# Interface mutations in a minibinder against a Pedobacter Lrp/AsnC regulator

The starting design was a 64-residue minibinder that lay along an exposed β-strand of its target, an Lrp/AsnC family transcriptional regulator from Pedobacter.

Target sequence: MNGLDTTDINILNLIQNDAQLTHKEISWKTNKSLSAIQVRIRKLQEIGIIKKFVTLLDRNKVGKELAVFTAIKLSNCGQEALLEFQQHVVAFEEVMECYHMSGVKDFLLKVVVSDMGAYNLFIMERLSLVPHIGGVESLFVISESKHETAYKLKLPQ

Starting binder sequence: GDDDDASTISFSVPVLDPDGRERFPVTHRAPIPDFLELVRRHPDAFREYAAFVEELLRLARAAR

Folding the sequences together gives this model.
């Protein structure tokens, strides 16, 4: 990683796995002063390497039990149609992820809702309003075996 | 054909425009074992399908 030193990489590896680590604990683990850790974290945020701090929830325990990968084929693949489609779907609260895909389908959405009734309403009351949809295929998530957010970063040589 | 898909189910919901025409197709097709496992793991999410699941299980037993 050009522009990041060993301490920066160690901070990133630590905070990706537990953001509740205090700056003092990070200071101990990296052998740097508390103020140095605070300055480095602020800089990592300013340059955009750290995008934001969030809490991950167990979606089943908060009543969001149904996850669906909704594959979209557009009726029109021109640049303006792609942008217009994206603008609509990223605004929907049910849509957790939106990917422009290579291959046969144009977009893949991760849709998270409470149940099948809610998914049907999402289709009927959200997707129905989106221009340029040519077809929808739903791929229901039976189980999630792994969901990792931490990237293992190599130390500088 | 359609009879070839006796081991799969479709639970599509048509999306209609104001004129009642299908605006775009929506396809939810799964092999019956996958659908049954989906409902088994998420019974609350599929509560409205309980009678349909009972019928699928009845038909699966009768075919054996």
């Amino acid at each position: 990683m050009n522009g990041l030193d060993t301490t920066d990489i160690n901070i990133l590896n630590l905070i990706q796995n537990d953001a509740q680590l205090t700056h003092k604990e990070i200071s101990w683990k990296t052998n740097k002063s508390l103020s140095a850790i605070q300055v480095r974290i602020r800089k990592l945020q300013e340059i955009g390497i750290i995008k934001k701090f969030v809490t991950l929830l167990d979606r089943n325990k908060v009543g969001k039990e149904l996850a669906v990968f909704t594959a979209i084929k557009l009726s029109n693949c021109g640049q303006e149609a792609l942008l217009e489609f994206q603008q609509h779907v990223v605004a929907f609260e049910e849509v957790m992820e939106c990917y422009h895909m290579s291959g046969v389908k144009d977009f893949l959405l991760k849709v998270v809702v409470s149940d099948m009734g809610a998914y049907n309403l999402f289709i009927m009351e959200r997707l129905s309003l989106v221009p340029h949809i040519g077809g929808v295929e739903s791929l229901f998530v039976i189980s999630e075996s792994k969901h990792e957010t931490a990237y293992k970063l190599k130390l500088p040589q | 054909g359609d009879d070839d898909d006796a081991s799969t189910i479709s639970f599509s919901v048509p999306v209609l425009d104001p004129d009642g025409r299908e605006r775009f197709p929506v396809t939810h097709r799964a092999p019956i074992p996958d659908f049954l496992e989906l409902v088994r793991r998420h019974p609350d999410a599929f509560r409205e399908y309980a009678a349909f699941v009972e019928e699928l299980l009845r038909l699966a037993r009768a075919a054996r």

The binder's second strand paired with the backbone of target Val136 and Ser138. At one end of this pairing, binder Arg23 and Phe24 met the target segment from Leu127 to Val136. At the other, the binder's first helix and the following loop covered target Leu66, Met116, Phe140 and Ile142. All structures and changes in binding described here were computed, and none was measured. Each variant was compared with the best design up to that point, called the reference.

## The first helix and the following loop

The first variant combined H42W and F46W in the binder's loop. His42 had hydrogen-bonded to the backbone of target Ile142, and Phe46 had rested against target Leu66, Met116 and Phe140. The pair scored far above the starting design and became the reference. Trp42 lay against target Leu66, Asp115 and Met116, while Trp46 kept only Met116. Elsewhere, binder Arg29 gained a backbone hydrogen bond with target Ser138, and binder Arg41 left target Ile142 for a salt bridge with Glu65. The gain may have come from this wider resettling, and neither tryptophan could be credited alone.

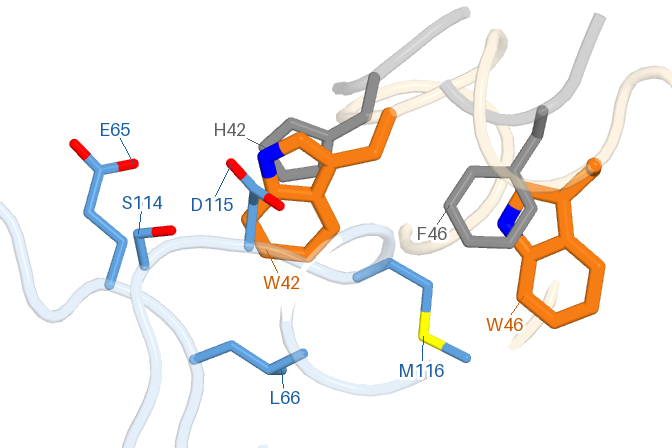
H42W and F46W near target Leu66, Asp115 and Met116, with the old binder laid onto the new pose, old side chains gray, new ones orange and target residues blue. Throughout, dashed lines are the polar contacts of just the one model drawn; the text goes by what most predictions agree on, which may be fewer bonds.

D34G and L38F altered the first helix, where Asp34 had touched target Ile142 and Leu38 target Phe140. This variant was predicted to bind worse. Phe38 reached target Leu66, Phe140 and Ile142, but Gly34 hardly met Ile142. Glycine may have weakened the helix, or the larger ring may have fitted poorly despite its added contacts.

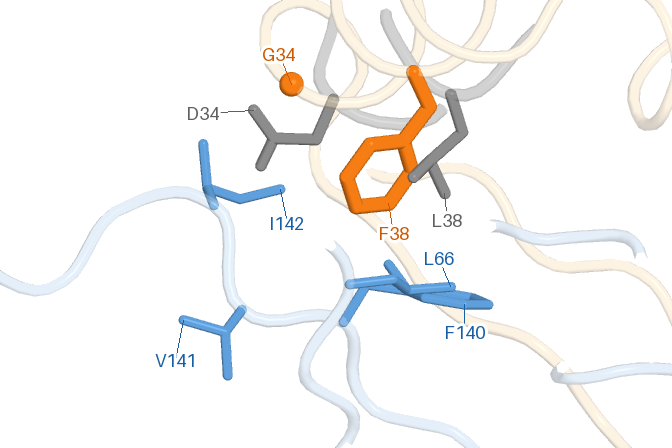
D34G and L38F beside target Leu66, Phe140 and Ile142.

R41E reversed the charge of the helix residue that paired with target Glu65. By the score, it was far inferior to the reference. Glu41 made no lasting target contact, probably because repulsion between carboxylates had replaced the salt bridge.

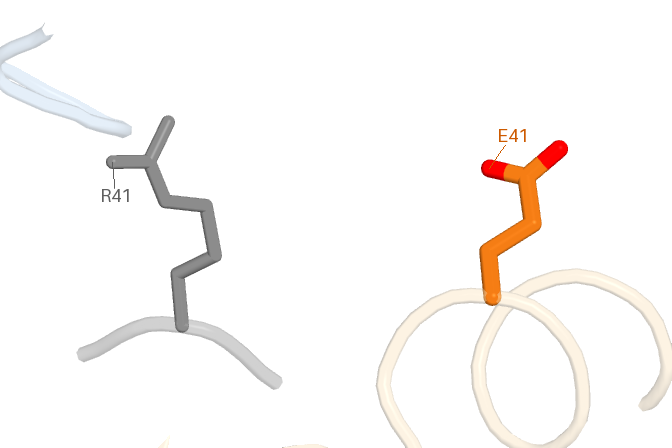
R41E, with the old binder laid onto the new pose and no target residue near enough to draw.

E48Q removed the charge from a loop residue that had no stable contact with the target. The score was essentially unchanged, and the reference stayed. Gln48 was equally unengaged, suggesting that this charge mattered little.

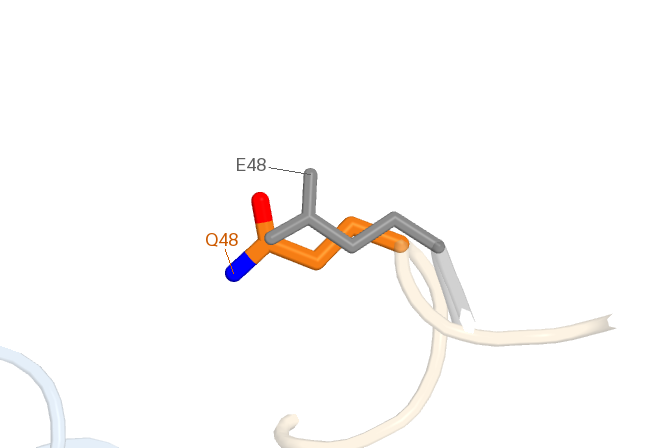
E48Q, with no target residue near enough to draw.

## The paired strand and its flanking contacts

F24T changed a second-strand residue whose ring had lain against target Leu127, Ile133, Gly134 and Val136. The variant scored far below the reference, and the binder could no longer be placed reliably. Threonine suits β-strands, but was presumably too small to cover this hydrophobic patch.

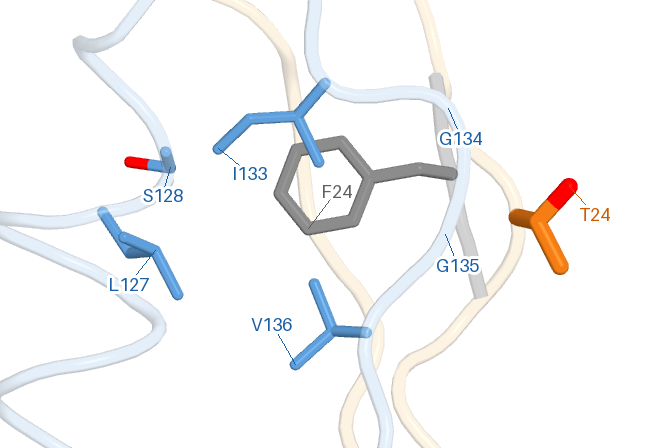
F24T beside target Leu127, Ile133, Gly134 and Val136.

In the loop, W42D replaced the tryptophan on target Leu66, Asp115 and Met116, while R47A shortened a side chain with no steady partner. Predicted binding stayed about level, and neither mutation was kept. Asp42 sat near the like charge of target Asp115, but touched Met116 and hydrogen-bonded to its backbone. That bond may have offset the lost packing, so a large ring did not appear essential here.

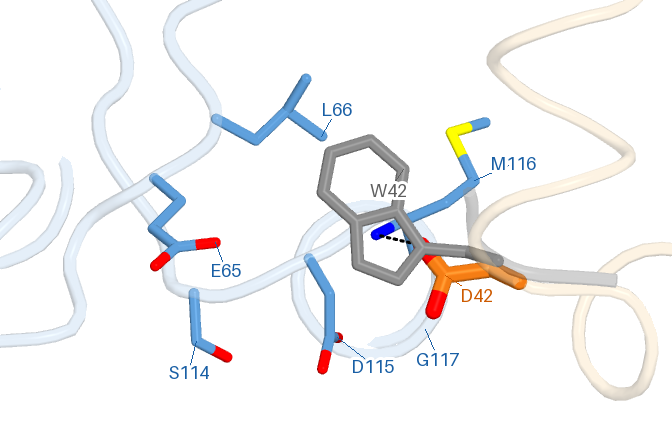
W42D near target Leu66, Asp115 and Met116.

A45G removed a loop methyl group that had touched target Met116. It proved superior by the score and became the reference. The Gly45 backbone hydrogen-bonded to target Asn120, while binder Trp42 exchanged its contact with target Met116 for one with Glu65. Glycine's small size and flexibility plausibly let the loop settle against the target helix.

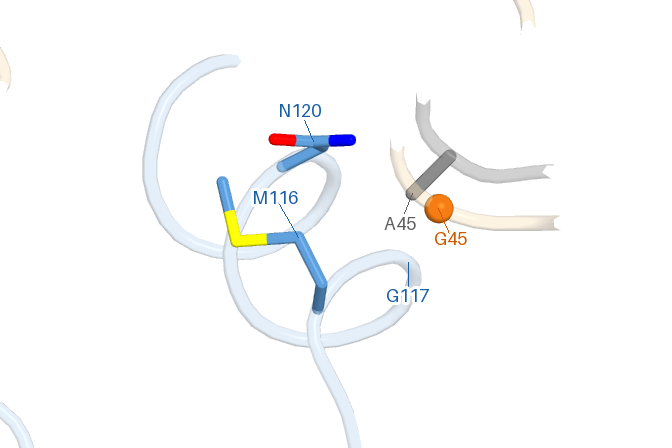
A45G beside target Met116, Gly117 and Asn120.

R23W was paired with E48L. Binder Arg23, on the second strand, had hydrogen-bonded to the backbone of target Ser128 and Val130, whereas Glu48 by now grazed target Asn120. The combination scored below the reference. Neither new side chain held a target contact. The lost arginine bonds were the likelier cause, since a guanidinium group can bridge backbone carbonyls as an indole cannot, although the mutations were not separated.

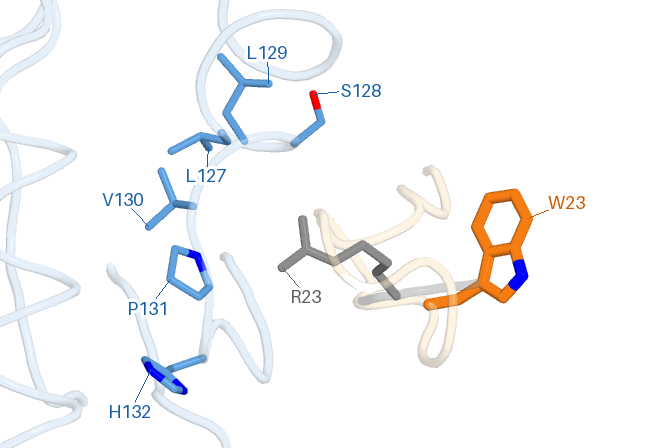
R23W near target Ser128 and Val130.

D34K, at the helix position touching target Ile142, came together with E48Q, at the loop position grazing target Asn120. The variant was predicted to bind better, and both mutations entered the reference. Lys34 lay against target Phe140 and Ile142 and hydrogen-bonded to the Val141 backbone, while Gln48 remained marginal. Binder Arg29 and Pro31 also gained contacts with target Leu139 and Ile142, respectively. Since E48Q alone had been neutral in an earlier reference, lysine probably supplied the gain, its long aliphatic chain suiting the nonpolar surface and its amine reaching a carbonyl.

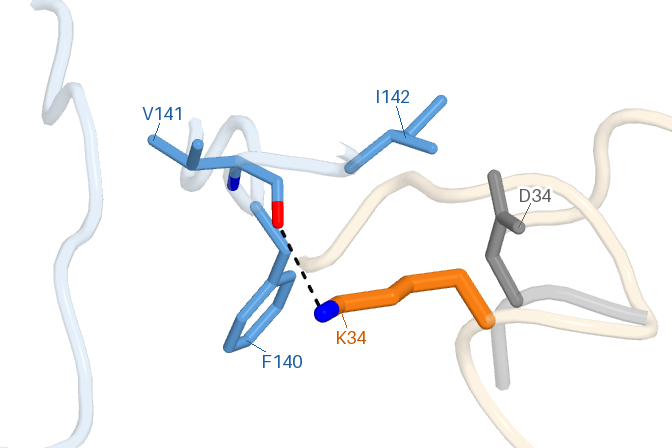
D34K beside target Phe140, Val141 and Ile142.

## The periphery and the two ends of the paired strand

I9V trimmed a first-strand residue that had no persistent target contact. It scored about the same as the reference and was not retained. Val9 also stayed out of the interface, and likely served the strand equally well as another β-branched residue.

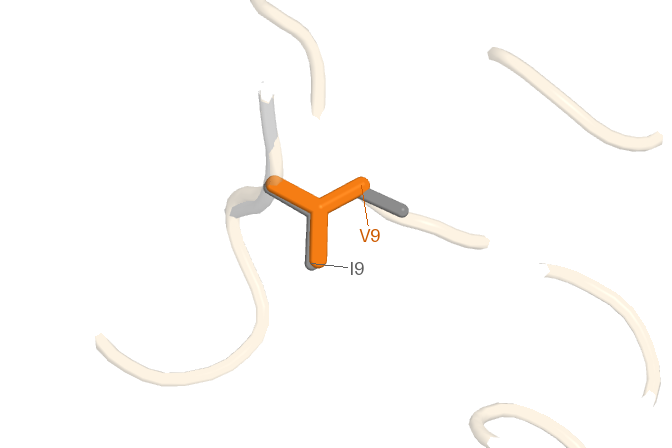
I9V, with no target residue close enough to show.

F24S put a small polar residue in place of the ring on target Leu127, Ile133, Gly134 and Val136. Predicted binding was far worse, and no dependable arrangement of the complex emerged. As with threonine, lost hydrophobic burial was the likely reason.

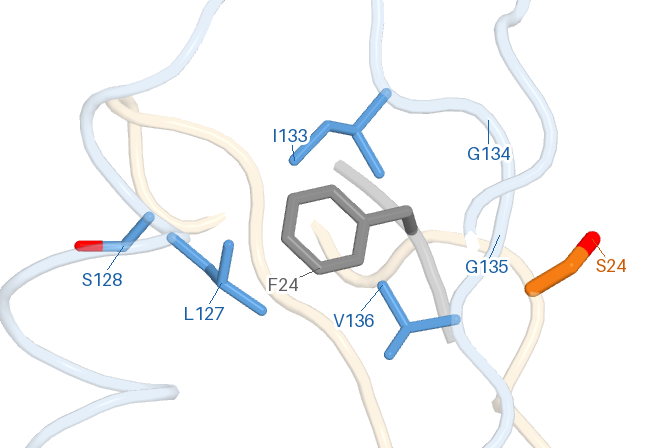
F24S laid onto the earlier design's pose, near target Leu127, Ile133 and Val136.

D2E lengthened an acidic residue near the binder's amino terminus that had no regular target partner. The score hardly moved, and the reference stood. Glu2 found no partner either, consistent with a conservative change outside the interface.

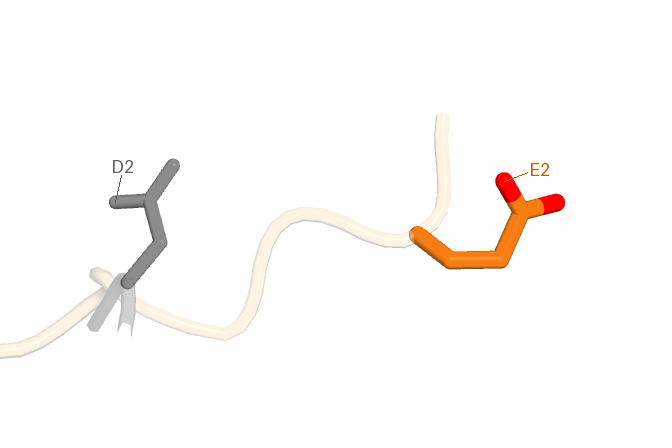
D2E, with the old binder laid onto the new pose and no target residue close enough to show.

A30W enlarged a second-strand residue that had only brushed target Phe140. The result was far inferior by the score. Trp30 did rest on Phe140, but binder Lys34 lost its contact with that ring and its bond to target Val141, and binder Pro31 left target Ile142. The indole appeared to crowd out more useful interactions.

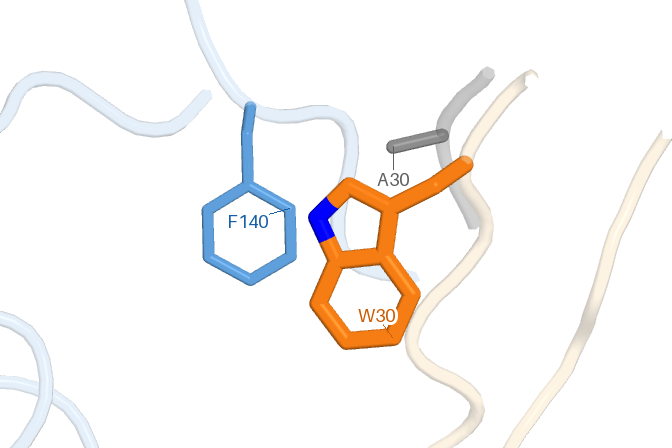
A30W beside target Phe140.

A6R, in the amino-terminal loop, and A50P, in the second helix, changed residues without stable target contacts. Together they scored below the reference. Neither new residue engaged the target, but contacts shifted elsewhere: binder Leu38 gained target Ile142, for example, while binder Pro31 lost it. Proline may have distorted the helix, though the contacts gave no clear explanation.

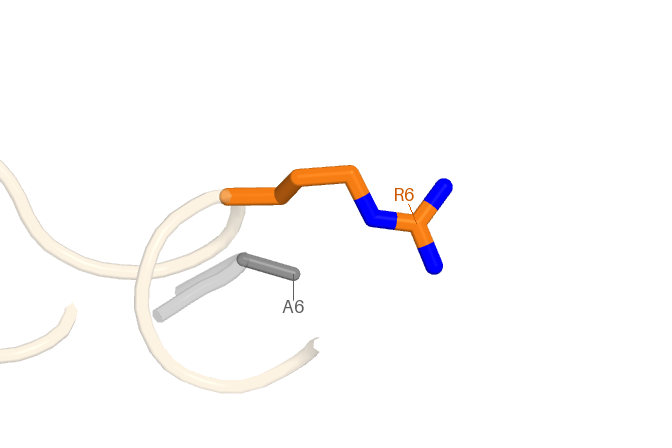
A6R, with no target residue within drawing range.

R23Y and F24V replaced both the arginine bonded to target Ser128 and Val130 and the adjacent ring on the patch around target Ile133. This variant was predicted to bind far worse, and its position on the target was uncertain. The mutations were not tested apart, but the earlier substitutions at position 24 suggested that valine, although nonpolar, was too small.

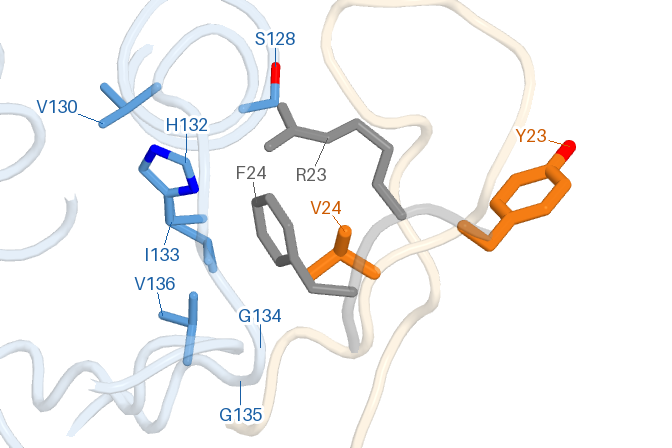
R23Y and F24V near target Ser128, Val130, Ile133 and Val136.

F24N replaced the same ring, while R41K changed the helix residue paired with target Glu65. The variant scored far below the reference. Lys41 preserved the salt bridge, but Asn24 touched only target Gly134, hydrogen-bonding to its backbone, and binder Pro25 lost its backbone bond with target Val136. The uncovered patch and frayed strand pairing pointed to F24N as the probable cause.

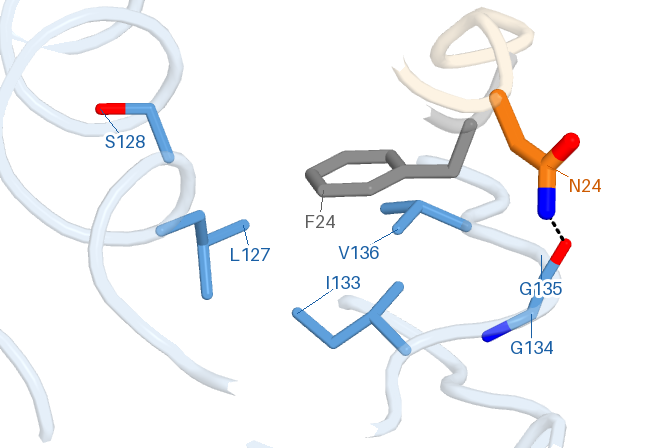
F24N beside target Leu127, Ile133, Gly134 and Val136.

## The interface as a whole

The best design carried D34K, H42W, A45G, F46W and E48Q. It scored far above the starting design, and its interface was predicted with confidence.

Final binder sequence: GDDDDASTISFSVPVLDPDGRERFPVTHRAPIPKFLELVRRWPDGWRQYAAFVEELLRLARAAR

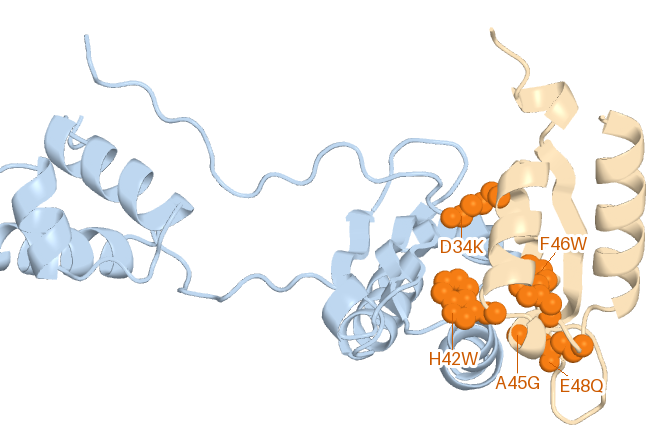
The whole final complex, with the target pale blue, the binder pale orange and the side chains that differ from the start as orange spheres.

The predictions favored a binder strand paired with target Val136 and Ser138, anchored by phenylalanine at binder position 24 on the hydrophobic patch and by arginine at 23 bonding to the target backbone. In the binder's helix, they favored lysine at 34, reaching target Phe140 through Ile142, and a positive charge at 41, facing target Glu65. In the loop, glycine at 45 was preferred beside target Asn120, and tryptophans at 42 and 46 were favored as a pair near target Met116, although aspartate at 42 was tolerated alongside R47A.

The predictions argued against small or polar residues at binder position 24, a negative charge at 41 and a bulky ring at 30. Less certainly, because these came in paired mutations, they disfavored aromatic residues at 23 and glycine or proline within the helices. Conservative mutations outside the interface brought no predicted benefit.